Interviewer: The target is the ribonuclease P protein component from Chlorobiaceae: MYPGMLSEKRTNALPRGEIARGKSAVSRLFSQGGRLKGGFLLLIYSASRPVEQAPRIPVRVLFTVGKKLVPRAVDRNRIKRLMREAYRLEKNILTRALAFDAGKGDHQVMLAFLYRARADAIPSLERFRAEIRHMLKNLLSNRLPQTREGDRIE

The starting design is an 87-residue minibinder: MKSKEEKENEKLFEYFKENKEETIKFAQKMVEVAYGLSPEKSREIAEEYIEELLSSPDEFSKFLNNSDDPLAALLKLAPDLDLEVDD

This is the structural model for those sequences.
């Protein structure tokens, strides 16, 4: 096996036959996801194949807050910090499991947490942790990319 | 005769057309997170994607009605969202 043989293209990133059209490639890659509702958070998640040049990070996270429900920027920033800290404290539930199952990062998971409650009663960090922990356990039990039910959707 | 859903999609279409640069920036951040790509490459992909979506109200509606697409879900809410990416 010569070193040059490792230059063969992998089909995991941007297969020429399917992705080179320059259209809805991002939309198709994200179609393997879903939503989980909690009491005051919504989790939007997806799984995607790693891009060749992407770092091998199994989970990436976005934190979002609704401006209509939380009109003041200072409140939105506080809520985002609470979500980030709560996720940081609970993330091992998911990231460790994905690291063991996914091998060398066969799939990357995107999480988008959305705060869907009013600002007049911002939950404590412990409440954020509890809801995120519940959501991550739920997500893990479903085994997003490989263990989908027998429903075959093209 | 238009459903509630059709009226909402039309409002979003016009909003994104009027705020195209902001919409591209939002999509760019999502591409950066989802693929771990550079800002420059992610912008390139996001521009092409948003241009395609805004070229046709029908394509836009099809995209938004995809209930399992996390980008569609976030874009439906994007006018109201304050987004932070955790690196």
């Amino acid at each position: 096996m010569y070193p040059g043989m490792l230059s063969e293209k992998r089909t995991n990133a941007l297969p020429r036959g399917e992705i080179a059209r320059g259209k809805s490639a991002v939309s198709r890659l994200f179609s393997q996801g879903g939503r989980l509702k909690g009491g005051f958070l919504l989790l939007i998640y997806s799984a995607s194949r790693p891009v060749e040049q992407a770092p091998r990070i199994p989970v990436r996270v976005l934190f979002t807050v609704g401006k209509k429900l939380v009109p003041r920027a200072v409140d939105r920033n506080r809520i985002k910090r609470l979500m980030r800290e709560a996720y940081r404290l609970e993330k091992n539930i998911l990231t460790r499991a994905l690291a063991f199952d996914a091998g060398k990062g066969d799939h990357q998971v995107m999480l988008a947490f959305l705060y869907r409650a009013r600002a007049d009663a911002i939950p404590s960090l412990e409440r954020f942790r509890a809801e995120i922990r519940h959501m991550l356990k739920n997500l893990l039990s479903n085994r997003l990319p490989q263990t989908r039910e027998g429903d075959r959707i093209e | 005769m238009k459903s509630k859903e059709e009226k909402e999609n039309e409002k979003l279409f016009e909003y994104f057309k009027e705020n195209k640069e902001e919409t591209i920036k939002f999509a760019q951040k999502m591409v950066e997170v989802a693929y771990g790509l550079s800002p420059e490459k992610s912008r390139e992909i996001a521009e092409e994607y948003i241009e395609e979506l805004l070229s046709s109200p029908d394509e836009f509606s099809k995209f938004l009605n995809n209930s399992d697409d996390p980008l569609a879900a976030l874009l439906k809410l994007a006018p109201d969202l304050d987004l932070e990416v955790d690196d």

Where does it sit?

Designer: Its strand and tail, around residues 81 to 86, pair with the target strand from Val61 to Val65, and its acidic side chains meet target Arg76, Lys80 and Arg84. Its helices cover a hydrophobic surface that includes target Val26, Phe30, Ile44 and Leu62. All structures and binding outcomes here are computed predictions, not measurements.

Interviewer: Call the best design so far the template. How does binding shift, if at all, with p.Ala73Gln?

Designer: It shifts upward in the prediction, so this variant becomes the template. In the binder's fifth helix, Ala73 only grazes target Arg35 and Ile44. Glutamine rests against Ile44, so its longer reach probably helps.

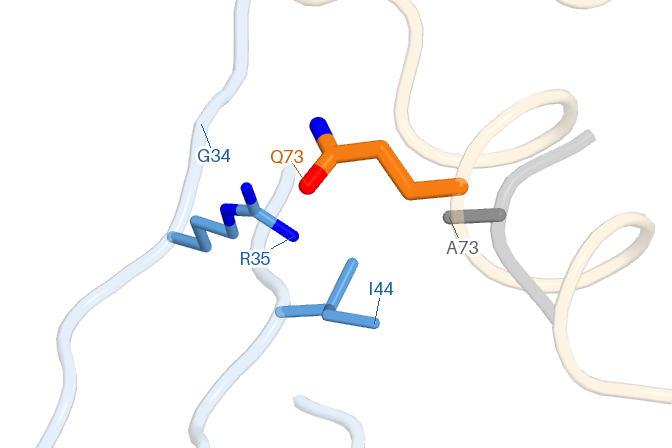
The p.Ala73Gln edit, with the old side chain gray, the new one orange, and target Gly34, Arg35 and Ile44 blue. The close-ups each come from a single predicted structure, whose polar contacts are dashed; a bond that most other predictions lack is treated as absent in the text.

Interviewer: Briefly, p.Met30Ile and binding?

Designer: It improves predicted binding and is kept. In the binder's second helix, methionine brushes target Phe30, while isoleucine lightly touches Leu62 as well. A stiffer, branched side chain may fit this hydrophobic patch better.

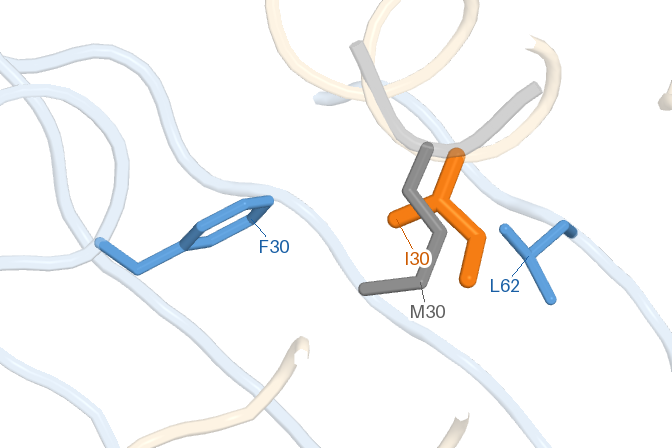
The p.Met30Ile edit beside target Phe30 and Leu62.

Interviewer: Is the p.Leu37Phe variant worse at binding than the template?

Designer: No, it is predicted to be about equivalent, and leucine stays. Either side chain in this binder loop leans on target Val51, so the ring seems to add little.

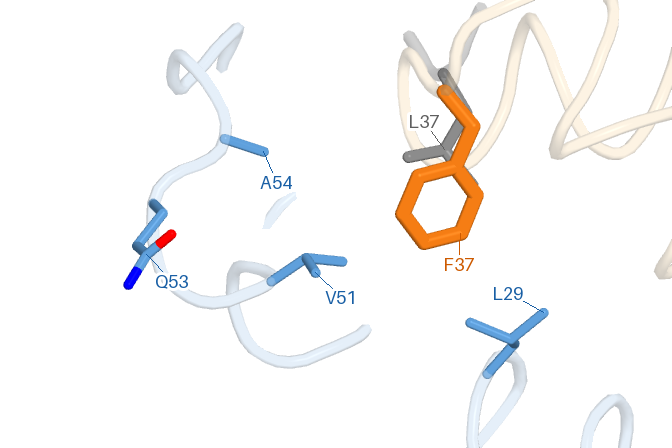
The p.Leu37Phe edit with target Leu29, Val51, Gln53 and Ala54.

Interviewer: Does p.Ala34Val do anything to binding?

Designer: Yes, it weakens modelled binding, so alanine stays. In the binder's second helix, Ala34 lies against target Met110. Valine also reaches target Phe30, but among other changes binder Glu48 leaves target Gly22. The added bulk may alter how the helices settle.

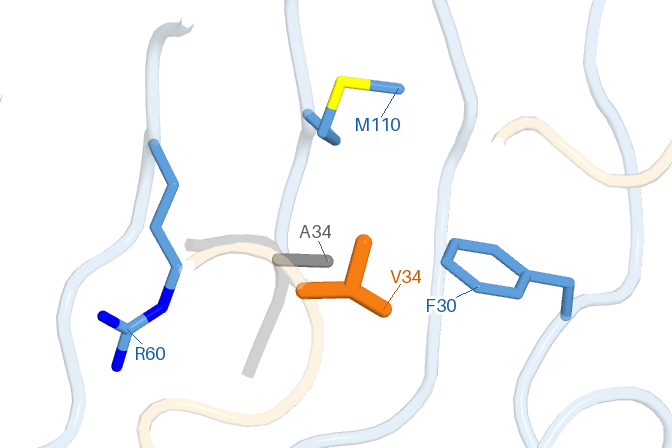
The p.Ala34Val edit with target Phe30, Arg60 and Met110.

Interviewer: Can you tell me how binding shifts with p.Tyr49Phe?

Designer: It hardly shifts in the prediction, and tyrosine stays. Both rings contact target Val26 from the binder's third helix, which suggests the hydroxyl is dispensable.

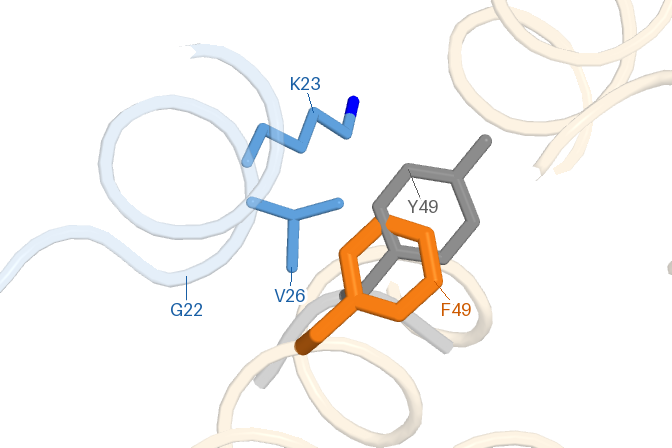
The p.Tyr49Phe edit near target Gly22, Lys23 and Val26.

Interviewer: In short, p.Asp82Trp and binding?

Designer: It impairs predicted binding and is dropped. On the binder's strand, Asp82 makes a backbone hydrogen bond with target Val65 and salt bridges with target Arg76 and Lys80. Tryptophan holds no lasting contact, and the binder shifts position. A bulky neutral ring is probably a poor substitute for a carboxylate beside these positive charges.

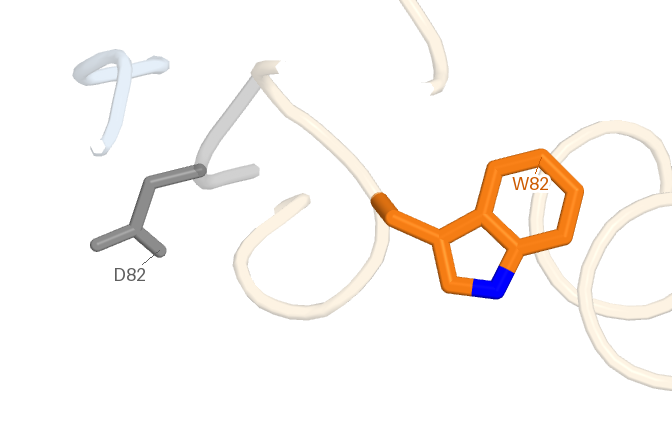
The p.Asp82Trp edit, with the old binder laid onto the new pose.

Interviewer: Does the p.Tyr49Leu variant bind worse than the template?

Designer: No, it is computed to be about the same, so the template stands. Leucine trades tyrosine's contact with target Val26 for Gly22 and Lys23, and binder Leu53 and Phe63 also meet that lysine. These gains may offset the loss.

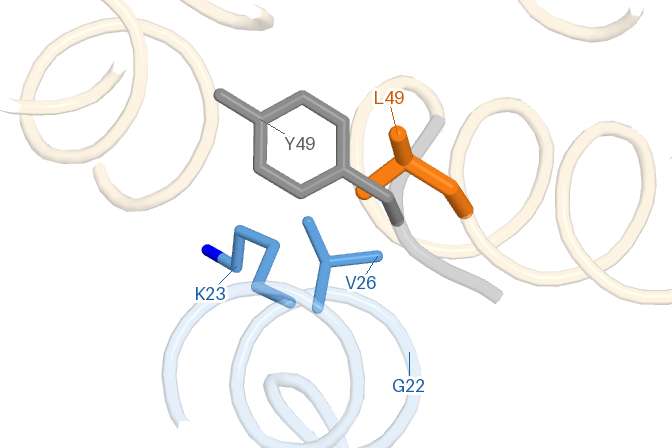
The p.Tyr49Leu edit near target Gly22, Lys23 and Val26.

Interviewer: Does p.Gln73Glu affect binding at all?

Designer: Yes, it weakens predicted binding, and glutamine stays. Binder Gln73 lies against target Arg35 and Ile44 in this template. Glutamate forms a salt bridge with Arg35 but gives up Ile44. The pose also moves, and binder Asp80 loses some of its hold on target Gly66 and Lys67. The charge pair apparently cannot repay those costs.

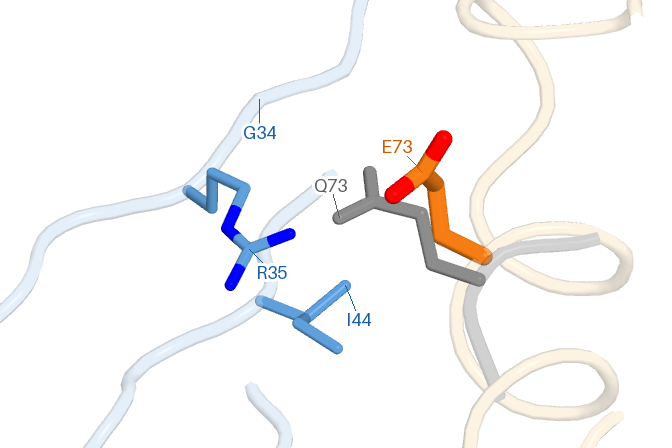
The p.Gln73Glu edit with target Gly34, Arg35 and Ile44.

Interviewer: Which way, if any, does binding move with p.Leu74Glu?

Designer: Sharply downward in the prediction, so leucine stays. From the binder's fifth helix, Leu74 nestles against target Ile44 and Ala112. With glutamate, the binder cannot be placed reliably. The likely reason is the cost of burying a charge against nonpolar side chains.

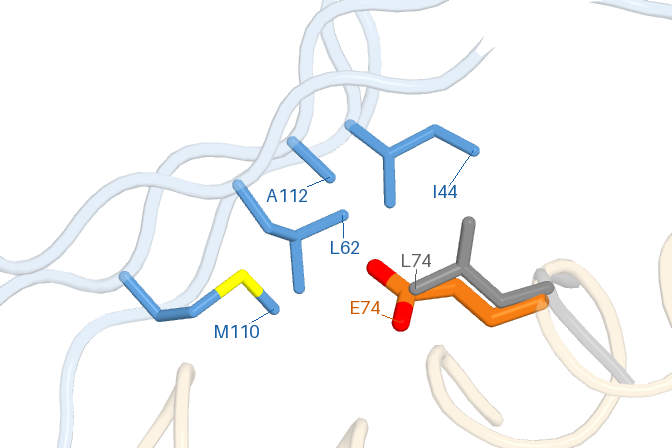
The p.Leu74Glu variant laid onto the earlier pose, with target Ile44, Leu62, Met110 and Ala112.

Interviewer: Briefly, what about p.Ile30Ser?

Designer: It greatly impairs modelled binding and is dropped. Binder Ile30 touches target Phe30 and Leu62 only lightly, and serine keeps neither contact. That seems a small loss for so large an effect, so isoleucine may also support the binder's own hydrophobic packing.

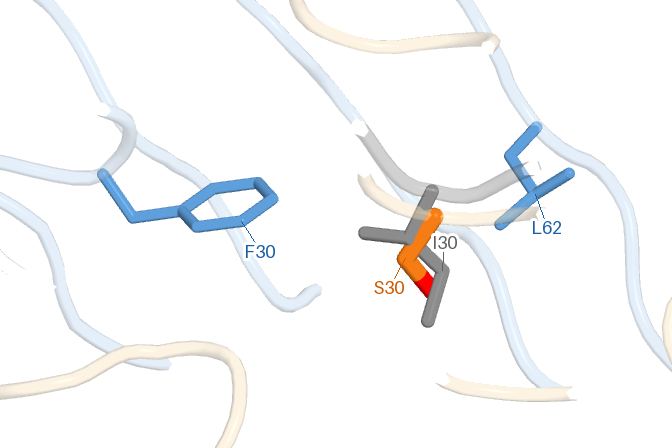
The p.Ile30Ser edit beside target Phe30 and Leu62.

Interviewer: Is the p.Asp68Glu variant a poorer binder than the template?

Designer: No, it is predicted to be roughly equivalent, and aspartate stays. This binder loop residue skims target Gly33 and Gly34 before the edit and only Gly33 afterward. The charge is unchanged, and extra length seems to matter little.

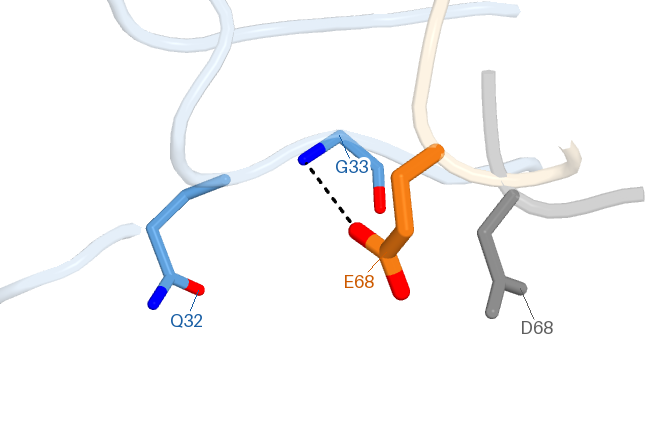
The p.Asp68Glu edit near target Gln32 and Gly33.

Interviewer: Does p.Asp80Gln do anything to binding?

Designer: Yes, it is expected to weaken it, so aspartate stays. At the end of the binder's fifth helix, Asp80 sits against target Gly66 and Lys68 and hydrogen bonds to the backbone of Lys67 and Lys68. Glutamine retains only the backbone-to-backbone bond with Lys67. A short carboxylate probably suits the amide groups of that target loop better.

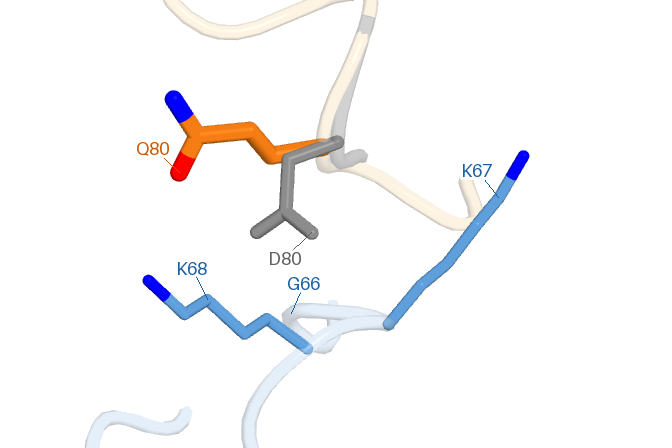
The p.Asp80Gln edit with target Gly66, Lys67 and Lys68.

Interviewer: How does binding shift, if at all, with p.Lys62Ala?

Designer: There is no appreciable predicted shift, and lysine stays. Neither residue keeps a contact with the target from this spot in the binder's fourth helix, which fits the outcome.

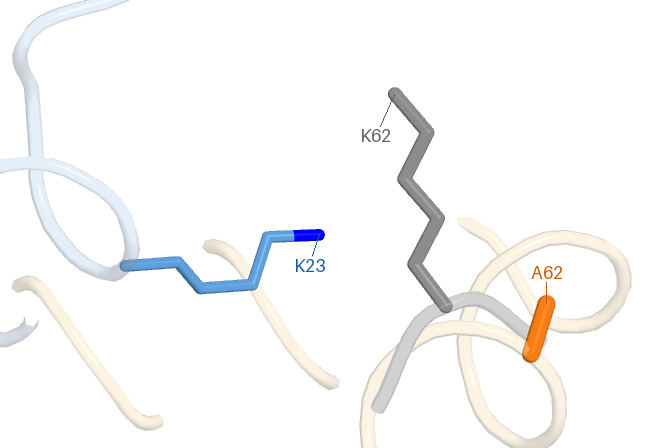
The p.Lys62Ala edit with target Lys23.

Interviewer: p.Tyr35Ser and binding?

Designer: It greatly improves predicted binding, and this variant becomes the template. In the binder's second helix, Tyr35 contacts target Leu29, Ser48 and Val51 and hydrogen bonds to the backbone of Leu29 and Phe30. Serine only rests on Leu29, but binder Val33 now meets target Met110, and binder Ala34 gains a backbone hydrogen bond to target Gln108. Removing the ring may let the helix seat better.

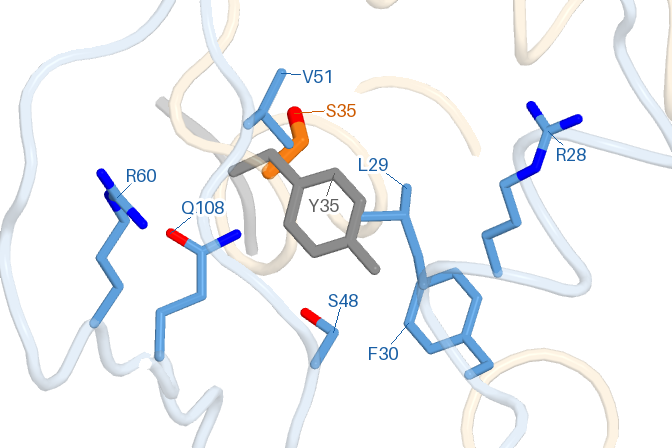
The p.Tyr35Ser edit with target Leu29, Phe30, Ser48, Val51 and Gln108.

Interviewer: On this template, does p.Gln73Glu make binding worse?

Designer: Yes, it is predicted to be worse, so glutamine stays. Binder Gln73 now hydrogen bonds to target Arg35, and glutamate makes that a salt bridge. The contacts don't explain the decline, though stripping water from a charged group may cost more than the pairing returns.

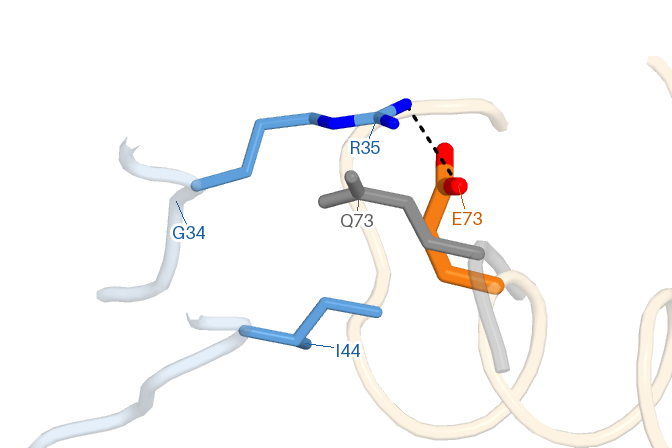
The p.Gln73Glu edit beside target Gly34, Arg35 and Ile44.

Interviewer: Does p.Leu81Phe change binding at all?

Designer: Yes, it greatly weakens computed binding and is dropped. On the binder's strand, Leu81 contacts target Thr64 and Leu114. Phenylalanine adds target Val65 and Gly66, but distant contacts go, including binder Glu59's salt bridge with target Lys23 and binder Pro70's contact with target Ile44. The ring may act as a wedge.

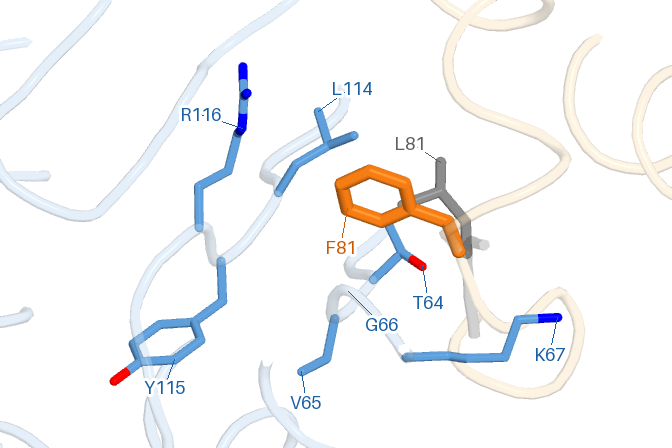
The p.Leu81Phe edit with target Thr64, Val65, Gly66 and Leu114.

Interviewer: Can you say how binding shifts with p.Ile30Arg?

Designer: It falls steeply in the prediction, so isoleucine stays. Binder Ile30 now sits against target Phe30 and Leu62, whereas the arginine variant has no dependable placement. A long, charged side chain presumably cannot fit these hydrophobic surroundings.

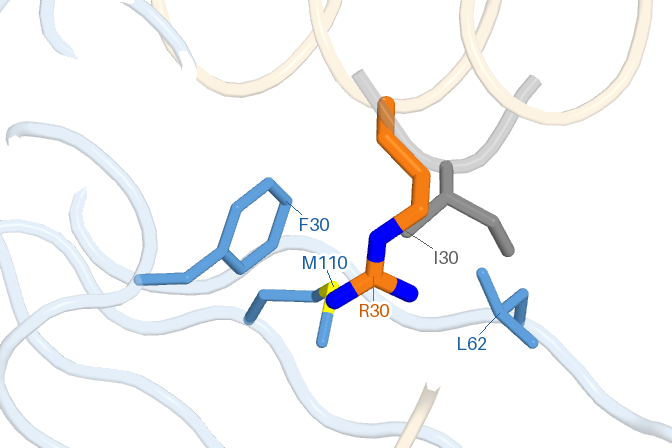
The p.Ile30Arg variant laid onto the earlier pose, with target Phe30, Leu62 and Met110.

Interviewer: Briefly, p.Glu32Tyr and binding?

Designer: It improves predicted binding and is kept. From the binder's second helix, glutamate and tyrosine both merely graze target Arg60, so the contacts leave the gain unexplained.

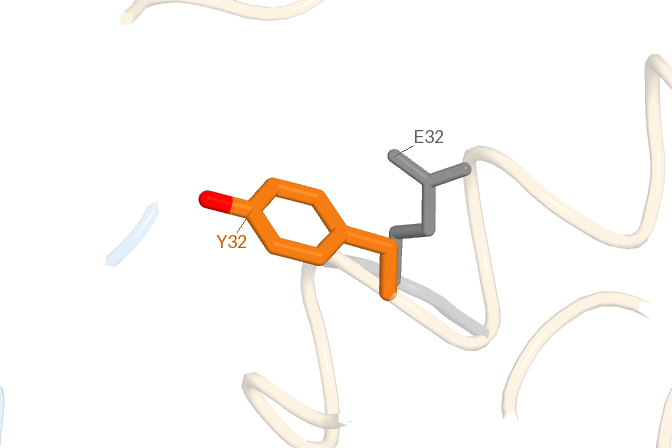
A close-up of the binder's p.Glu32Tyr edit.

Interviewer: Which design is best overall?

Designer: The one combining p.Met30Ile, p.Glu32Tyr, p.Tyr35Ser and p.Ala73Gln. It is predicted to bind far better than the start, with a confidently modelled interface.

Its sequence is: MKSKEEKENEKLFEYFKENKEETIKFAQKIVYVASGLSPEKSREIAEEYIEELLSSPDEFSKFLNNSDDPLAQLLKLAPDLDLEVDD

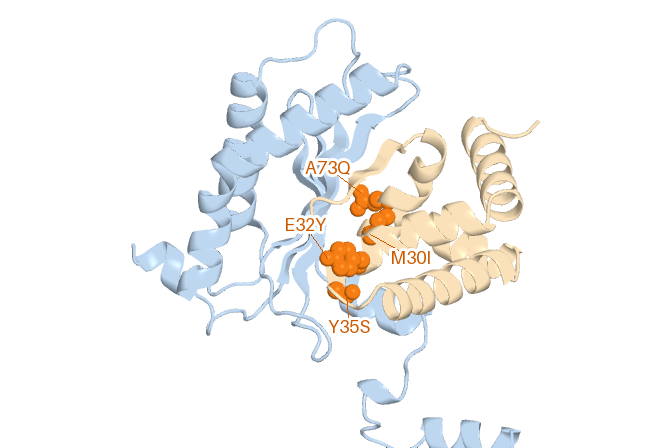
The final complex, with the target pale blue, the binder pale orange, and side chains that differ from the start as orange spheres.

Interviewer: What does this target want from a binder?

Designer: The predictions favor a strand paired with the target's and supported by acidic residues: binder Asp80 against the target's Lys67 and Lys68 backbone, and binder Asp82 beside target Arg76 and Lys80. Binder Glu84 and Asp86 extend that pairing, though no variant tests them.

They also favor closely fitted nonpolar side chains on the binder: isoleucine at 30, alanine at 34, and leucine at 74 and 81. Small serine is preferred to tyrosine at 35, neutral glutamine to alanine or glutamate at 73, and tyrosine to glutamate at 32. Binder positions 37, 49, 62 and 68 tolerate the edits tried.

The predictions argue against serine or arginine at binder position 30, glutamate at 74, extra bulk at 34 or 81, and giving up the aspartates at 80 and 82. An added contact or salt bridge can come with weaker predicted binding, so each edit is best judged across the whole interface.